# Minibinder mutations against a Calothrix nucleotidyltransferase

Target, a nucleotidyltransferase from Calothrix (possibly one domain of it): MNSVISDNHIKALKQIIPIFHQNNITYRITGGLAGNLYGSQWLLHDIDIEVAQKDMNKIEDLFQEYIAIALMRLVDDEFDLRIMTLEIEHIDVEINQAEEAFVFHNDLAVPLNHDLSIFNLIIFEKLELRVQPLDEIIKDKELIGRKKDLVDLRQLQENF

Starting binder, 83 residues: MYIFKAPGFFLILMPKDGSGNKEENEVTEEEYQEVAEALKKEGIDLDSEEFKKAIVNLDHEVIKKVIDVASSYGFKAIFIIPN

The predicted pose of the binder on its target:
């Protein structure tokens, strides 16, 4: 439980992030990895990256050999959003479109309204990462109603 | 973990996976001081304005040295630079 970002996660990031920067992809690291970068001890499964709508097709082309699930609209009981899934170094990398993303809260579709120009720069394993701000992660978790994660995140927020 | 706070950035030191015998995520003041002293021997004084300026300007050699020295003491170094 002391380190949850594995070597395979790091290898996957090293294949993705330089290419995103070379191609001027507008993105932010989100989800469990973002939490880990702020110090959370959550066990990390997927890498979650949100990107601009304008870049979704470019990403699909650039990473064609890694596509596990092609770009699609996902509508389930929690989300209505656009997403593709890559598999790199045995890690699922979920790339979701920031625009036109909704969560269902009390049976109502609530827009997430993420602004990709707002991020913290985090240097990890010599990569320069654009990462969703911690206070925004907390607000999203409150909206979704996933209370398990909130206690840890609020404690981490006190350190900053 | 240990958080070093400076104008314009945070430096987090976290134990690498595999220490095994510590409470999760703990880095002591003594462990921090060992890293700080090692960096001073390499020409990097964490308390200096020169160091702090180097980080906000993304000086790759200074950043790499901090990461490498921290790693030799069993720590991951993470820099957070708010936008």
């Amino acid at each position: 439980m002391n380190s949850v970002i594995s070597d395979n996660h790091i290898k996957a990031l090293k294949q993705i992030i330089p290419i995103f920067h070379q191609n001027n992809i507008t993105y932010r690291i989100t989800g469990g990895l973002a939490g880990n970068l702020y110090g959370s001890q959550w066990l990390l499964h997927d890498i979650d990256i949100e990107v601009a709508q304008k870049d979704m097709n470019k990403i699909e082309d650039l990473f064609q050999e890694y596509i596990a699930i092609a770009l699609m609209r996902l509508v389930d009981d929690e989300f209505d959003l656009r997403i593709m899934t890559l598999e790199i170094e045995h890690i699922d990398v979920e790339i979701n479109q920031a625009e036109e993303a909704f969560v269902f809260h009390n049976d109502l579709a609530v827009p997430l309204n993420h602004d990709l120009s707002i991020f913290n720069l985090i240097i990890f394993e010599k990569l320069e990462l654009r990462v969703q701000p911690l206070d925004e992660i907390i607000k999203d978790k409150e909206l979704i109603g996933r209370k398990k994660d909130l206690v840890d995140l609020r404690q981490l927020q006190e350190n900053f | 973990m240990y958080i070093f706070k400076a104008p314009g950035f945070f430096l987090i030191l976290m134990p690498k996976d595999g220490s095994g015998n510590k409470e999760e995520n703990e880095v002591t003041e003594e462990e921090y001081q060992e890293v700080a002293e090692a960096l001073k021997k390499e020409g990097i004084d964490l308390d200096s304005e020169e160091f702090k300026k180097a980080i906000v300007n993304l000086d790759h050699e200074v950043i790499k040295k901090v990461i490498d020295v921290a790693s030799s003491y069993g720590f991951k170094a993470i820099f957070i630079i708010p936008n």

In the starting model, the binder's third strand paired with the target strand carrying Leu121 and Ile123, and its third helix lay against target Ile123 and Lys126. Its first two strands and nearby loops met target Gly39, Gln41, Asn159 and Phe160. All structures and outcomes here were computed rather than measured, so real binding may differ.

Each design was built on and compared with the best so far, called the working design. All mutations were in the binder.

## Phenylalanine 79 to tyrosine

With Tyr79, the design was predicted to bind worse and was dropped. Like phenylalanine, tyrosine packed against target Ile123 and shared a backbone hydrogen bond with it. The added hydroxyl may have suited this nonpolar spot poorly, but the contacts did not explain the loss.

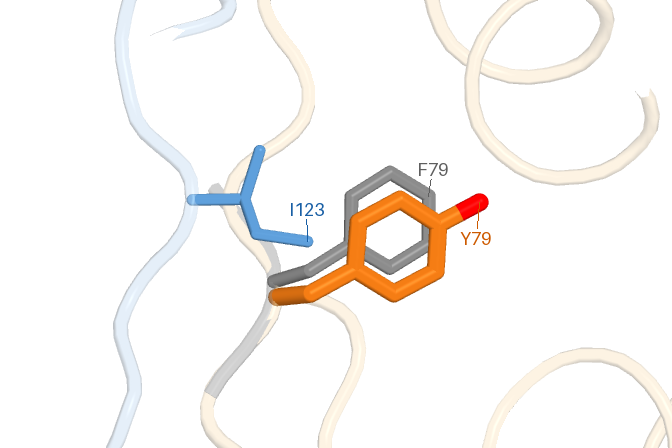
Phenylalanine 79 to tyrosine beside target Ile123, with the old side chain gray, the new one orange and target residues blue. The close-ups each come from a single predicted structure, whose polar contacts are dashed; the description keeps to bonds found in a majority of the models.

## Methionine 14 to arginine, aspartate 17 to serine, asparagine 25 to lysine

These mutations brought a large predicted loss and were rejected. Met14 had rested on target Gly39 and Asp17 on target Ser3, while Asn25 had hydrogen-bonded to target Gly39 and Gln41. The model could no longer place the binder reliably. Two new positive charges may have disturbed this uncharged patch, though no mutation was isolated.

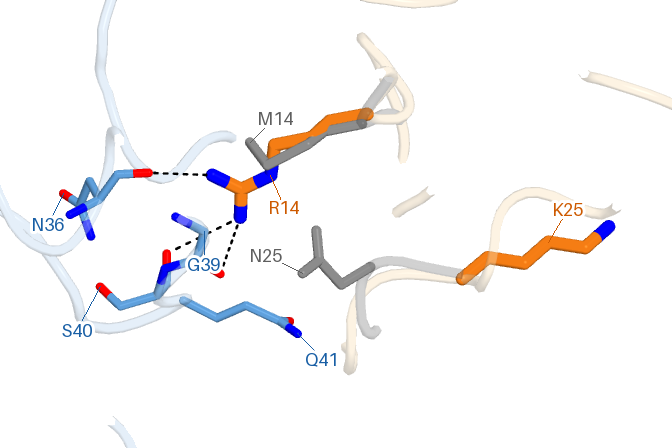
Methionine 14 to arginine and asparagine 25 to lysine, with target Asn36, Gly39, Ser40 and Gln41.

## Glutamate 24 to leucine, isoleucine 80 to glutamine, isoleucine 81 to glycine

Predicted affinity decreased sharply, and the set was discarded. Ile80 had packed among target Tyr38, Asn120, Ile122 and Phe160, and Ile81 had paired with and packed against target Leu121. Glu24 was peripheral. No dependable pose remained, plausibly because glutamine brought polarity into a greasy patch and glycine loosened the strand.

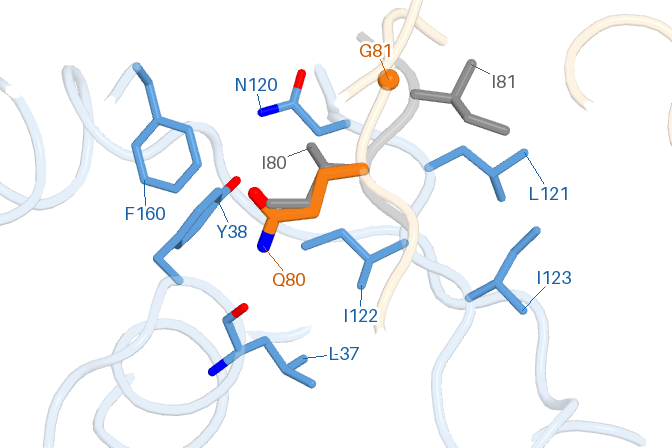
Isoleucine 80 to glutamine and isoleucine 81 to glycine, laid onto the earlier pose, near target Tyr38, Leu121, Ile122 and Phe160.

## Glutamate 24 to isoleucine

Ile24 was predicted to be tolerated, with no gain to justify keeping it. The loop glutamate had only grazed target Met1 and Gln41, and isoleucine made no lasting contact.

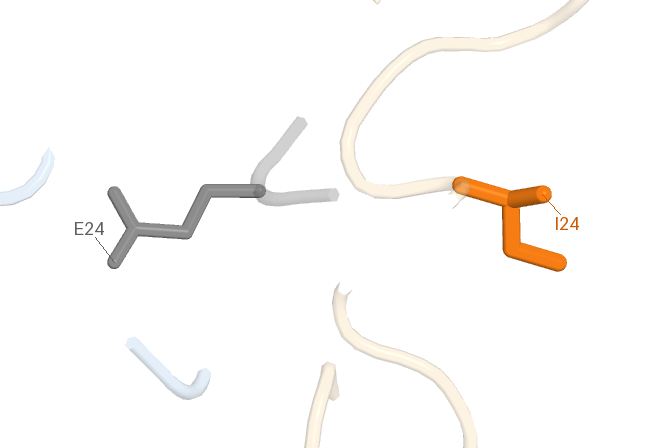
Glutamate 24 to isoleucine, with the old binder laid onto the new pose and no target residue close enough to draw.

## Lysine 5 to arginine, glutamate 24 to aspartate, alanine 77 to leucine

This design came out far behind in the prediction and was abandoned. Lys5 had hydrogen-bonded to the backbone of target Asn159, whereas Glu24 and Ala77 had hardly reached the target. The new pose was uncertain. Extra bulk at strand positions 5 or 77 may have interfered, but the cause was unresolved.

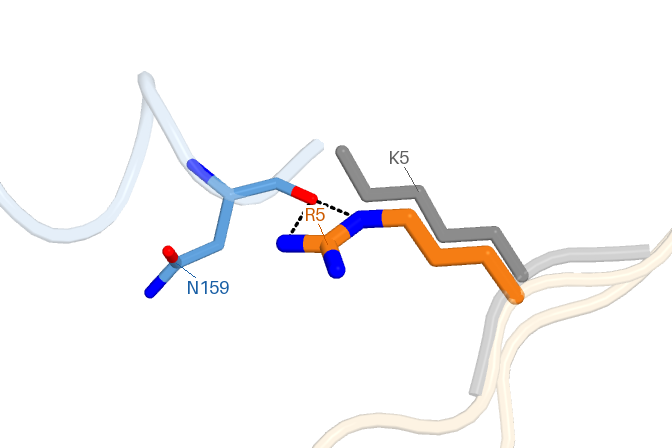
Lysine 5 to arginine beside target Asn159.

## Glutamate 24 to leucine

On its own, Leu24 left predicted affinity about unchanged and was not adopted. Like isoleucine, it found no steady partner on the target. This suggested that the earlier loss involving Leu24 had come from positions 80 and 81.

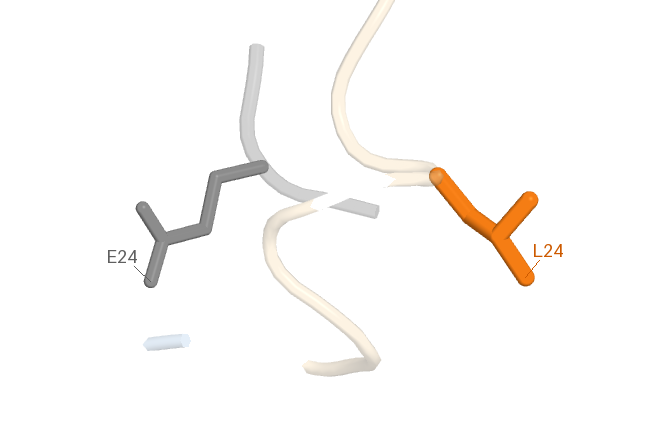
Glutamate 24 to leucine, with the old binder laid onto the new pose and no target residue within drawing range.

## Methionine 1 to tyrosine

Tyr1 was predicted to be severely damaging, so methionine stayed. The binder's Met1 had packed against target Gly39 and Asn159, and with tyrosine the model found no convincing arrangement. A rigid ring may not have fitted where a slender, flexible chain had.

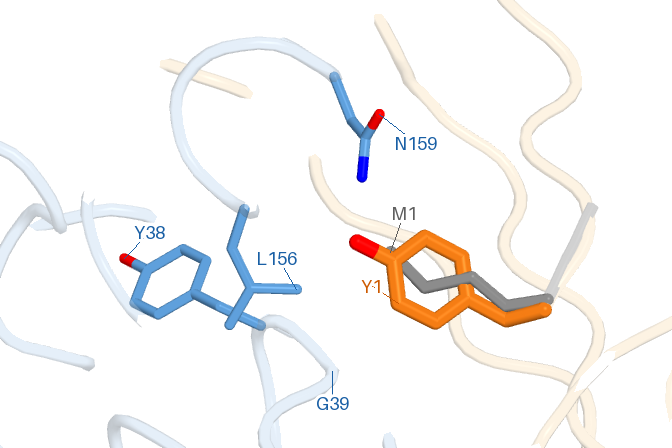
Methionine 1 to tyrosine, laid onto the earlier pose, among target Tyr38, Gly39, Leu156 and Asn159.

## Histidine 60 to tyrosine, lysine 64 to aspartate, valine 69 to isoleucine

Together these gave a large predicted gain and became the working design. All lay in the third helix. His60 had only brushed target Glu128, but Tyr60 hydrogen-bonded to it and packed on target Ile123. Lys64 had sat close to the like-charged target Lys126; Asp64 packed against that lysine, presumably relieving repulsion. Position 69 made no steady target contact in either form. The credit could not be divided among the three.

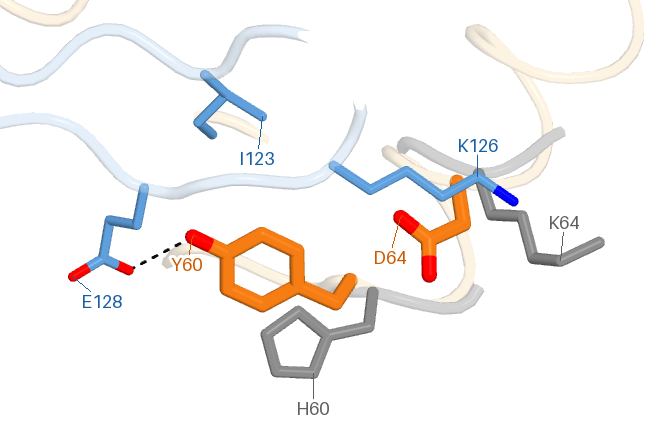
Histidine 60 to tyrosine and lysine 64 to aspartate, facing target Ile123, Lys126 and Glu128.

## Serine 19 to glutamate, tyrosine 60 to leucine, proline 82 to asparagine

The combination was predicted to bind worse and was set aside. Leu60 lost tyrosine's packing on target Ile123 and its hydrogen bond to target Glu128. Position 19 had no stable contact before or after, and position 82 still only skimmed target Asn120. The contacts pointed toward position 60, without proving it responsible.

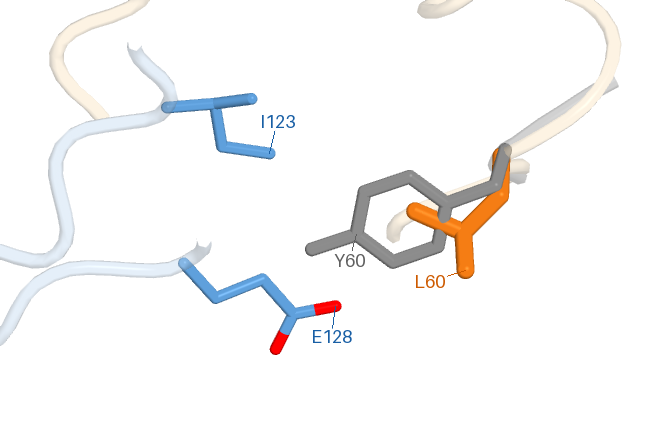
Tyrosine 60 to leucine near target Ile123 and Glu128.

## Serine 19 to glutamate

Glu19 alone came out level in the prediction and was not retained. Neither side chain engaged the target steadily, making this mutation an unlikely cause of the preceding loss. A hydrogen bond from binder Lys76 to target Ser3 disappeared at no evident cost.

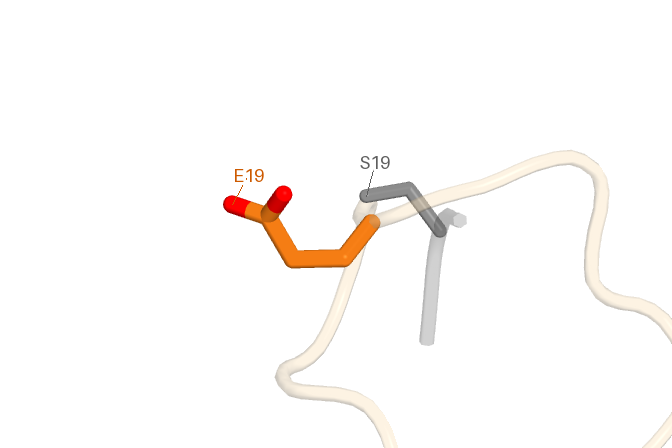
Serine 19 to glutamate, with no target residue near enough to show.

## Tyrosine 60 to phenylalanine, phenylalanine 79 to arginine, proline 82 to asparagine

Predicted affinity decreased steeply, leaving the working design in place. Tyr60 and Phe79 had both covered target Ile123, with Pro82 at the margin. No reliable pose emerged. Phenylalanine lacked the hydroxyl for bonding to target Glu128, and arginine put a charge at a nonpolar contact; either might have contributed.

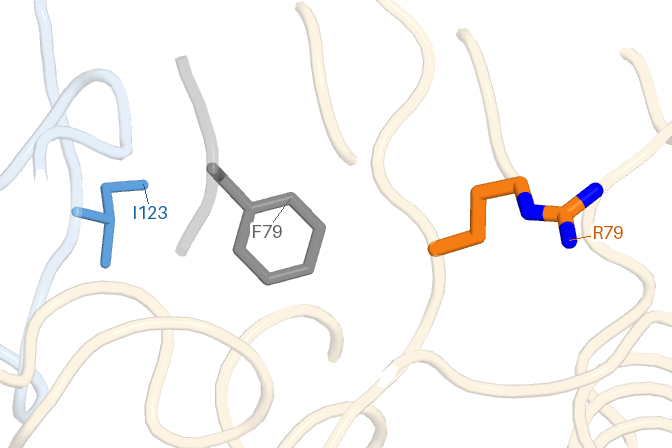
Phenylalanine 79 to arginine, laid onto the earlier pose, beside target Ile123.

## Phenylalanine 10 to tyrosine

Tyr10 was predicted to bind about as well and was not carried forward. It preserved the packing on target Phe160 and added a hydrogen bond to that residue's backbone. The bond may merely have replaced one with water.

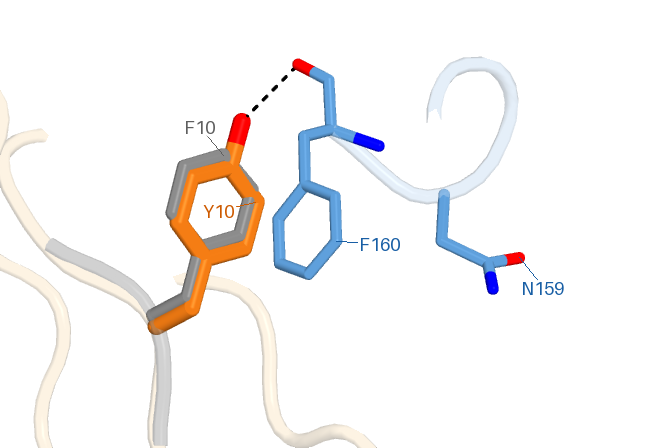
Phenylalanine 10 to tyrosine beside target Asn159 and Phe160.

## Isoleucine 67 to lysine

With Lys67, the design came out behind in the prediction, and isoleucine stayed. Ile67 had packed on target Lys126. Lysine instead formed a salt bridge with target Glu125, while binder Asp68 lost its bridge to target Lys126. A positive charge here probably disrupted the helix's fit around that lysine, outweighing a few contacts gained elsewhere.

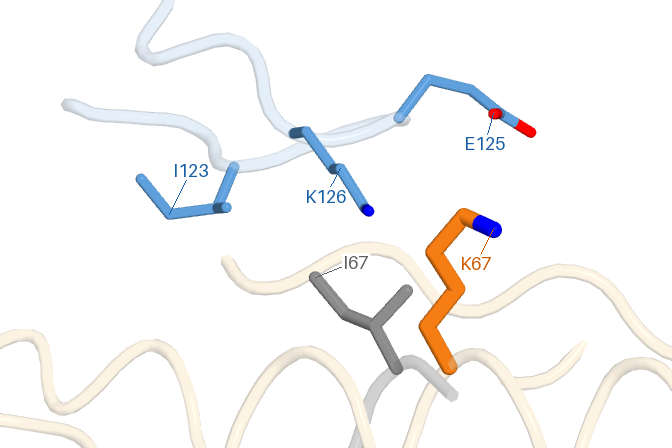
Isoleucine 67 to lysine near target Ile123, Glu125 and Lys126.

## Lysine 76 to phenylalanine

Phe76 was predicted to be advantageous and joined the working design. Lysine, on the third strand, had hydrogen-bonded to target Ser3. The ring instead packed against target Ile5, Phe124 and Glu125, and burying this largely nonpolar surface likely repaid the lost bond. Binder Met14 also gained packing on target Gly39 and Gln41, and the backbone of binder Lys16 bonded to target Ser3.

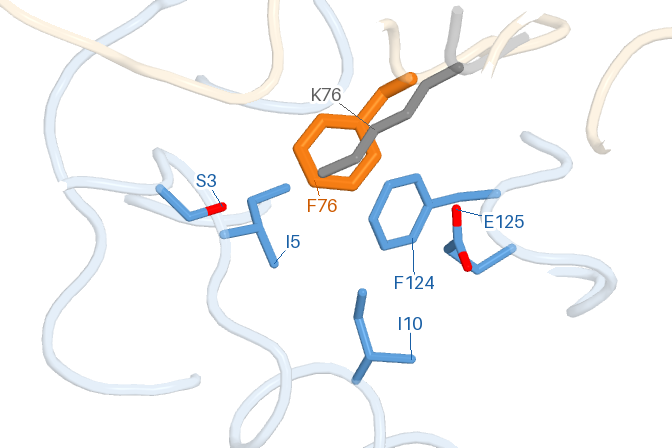
Lysine 76 to phenylalanine among target Ser3, Ile5, Ile10, Phe124 and Glu125.

## Lysine 22 to tyrosine

Tyr22 made no appreciable difference to predicted affinity and was passed over. The loop lysine had barely reached target Gln155. Tyrosine leaned on target Gln41 instead, a polar contact that apparently offered little.

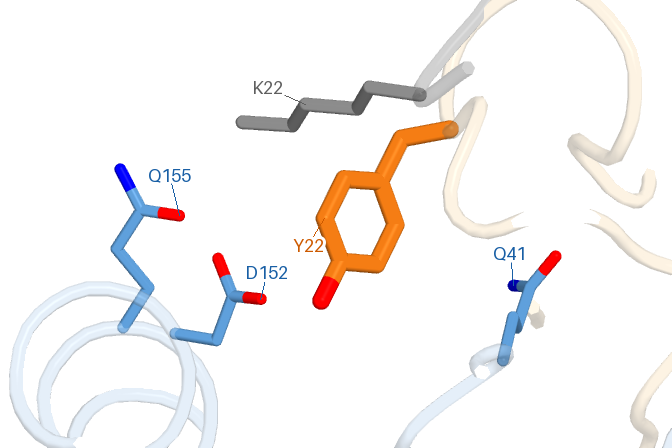
Lysine 22 to tyrosine near target Gln41, Asp152 and Gln155.

## Aspartate 17 to isoleucine, asparagine 25 to leucine, phenylalanine 76 to isoleucine

The result was a predicted loss, and none was kept. Ile17 packed on target Val4, which aspartate had only grazed, but Leu25 lost a backbone hydrogen bond to target Gln41. Ile76 held only target Phe124, giving up Ile5 and Glu125, and the contacts recently gained by binder Met14 and Lys16 vanished. Isoleucine may have been too small to span the patch, though it was not tested alone.

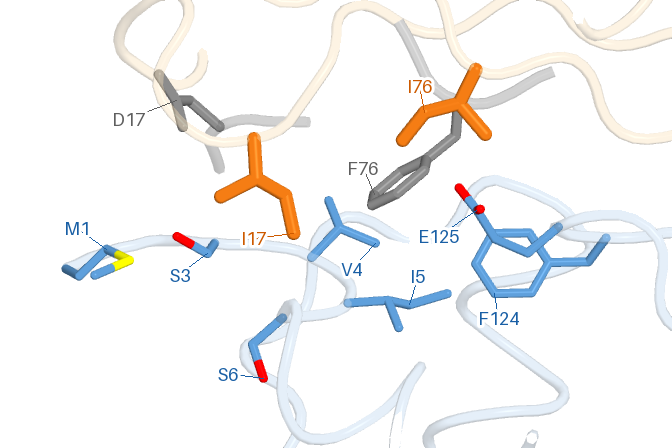
Phenylalanine 76 to isoleucine and aspartate 17 to isoleucine, with target Ser3, Val4, Ile5, Phe124 and Glu125.

## Lysine 16 to tyrosine, leucine 58 to tyrosine, asparagine 83 to tryptophan

This design was predicted to bind far worse and was rejected. Tyr16 lost lysine's backbone hydrogen bonds to target Ser3 and Val4, while Tyr58 packed on target Leu121 as leucine had. Trp83 rested on target Phe119 but gave up asparagine's hydrogen bonds to Phe119 and Asn120. Added bulk seemed a poor exchange for those bonds, although individual effects were unknown.

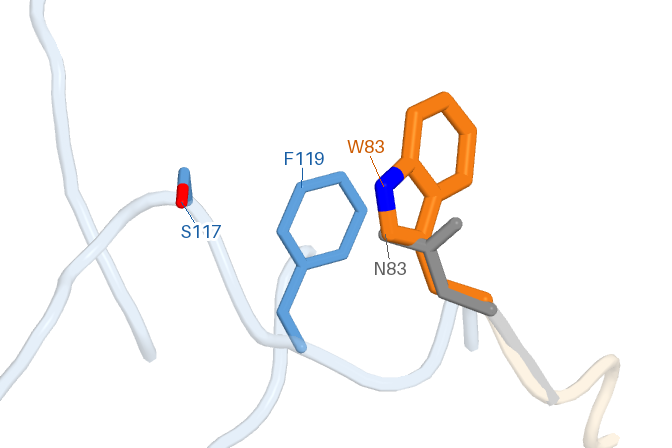
Asparagine 83 to tryptophan beside target Ser117 and Phe119.

## The best design

The best design carried histidine 60 to tyrosine, lysine 64 to aspartate, valine 69 to isoleucine and lysine 76 to phenylalanine. It was predicted to bind far better than the start, with a confidently modelled interface.

Final binder: MYIFKAPGFFLILMPKDGSGNKEENEVTEEEYQEVAEALKKEGIDLDSEEFKKAIVNLDYEVIDKVIDIASSYGFFAIFIIPN

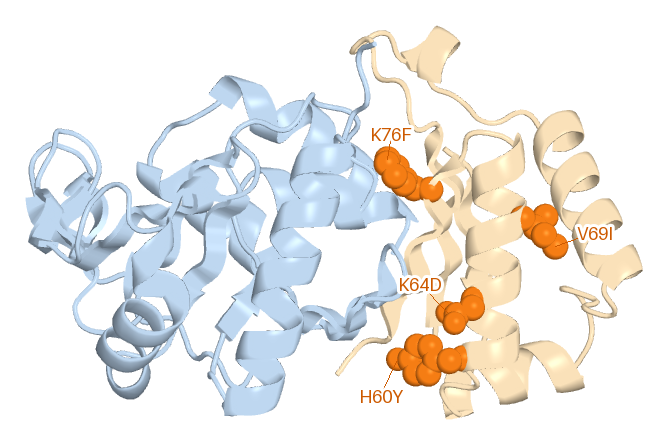
The final complex, with the target pale blue, the binder pale orange and side chains that differ from the start as orange spheres.

## What this target wants from a binder

The predictions favored a nonpolar strand, binder Phe79, Ile80 and Ile81, paired with target Leu121 and Ile123 and packed against target Tyr38, Ile122 and Phe160. An aromatic ring at binder position 76 extended this surface to target Ile5 and Phe124. On the helix, they favored tyrosine at 60, reaching target Ile123 and Glu128, and acidic side chains at 64 and 68 with isoleucine at 67 around target Lys126. They also favored keeping methionine at binder position 1, while either phenylalanine or tyrosine at 10 could cover target Phe160.

The models argued against positive charge near target Lys126 and against tyrosine at binder positions 1 or 79. Combined mutations also cautioned against polar residues or glycine at 79 to 81, and against bulky rings that cost the hydrogen bonds at 16 and 83. The substitutions tried singly at loop positions 19, 22 and 24 offered no predicted benefit.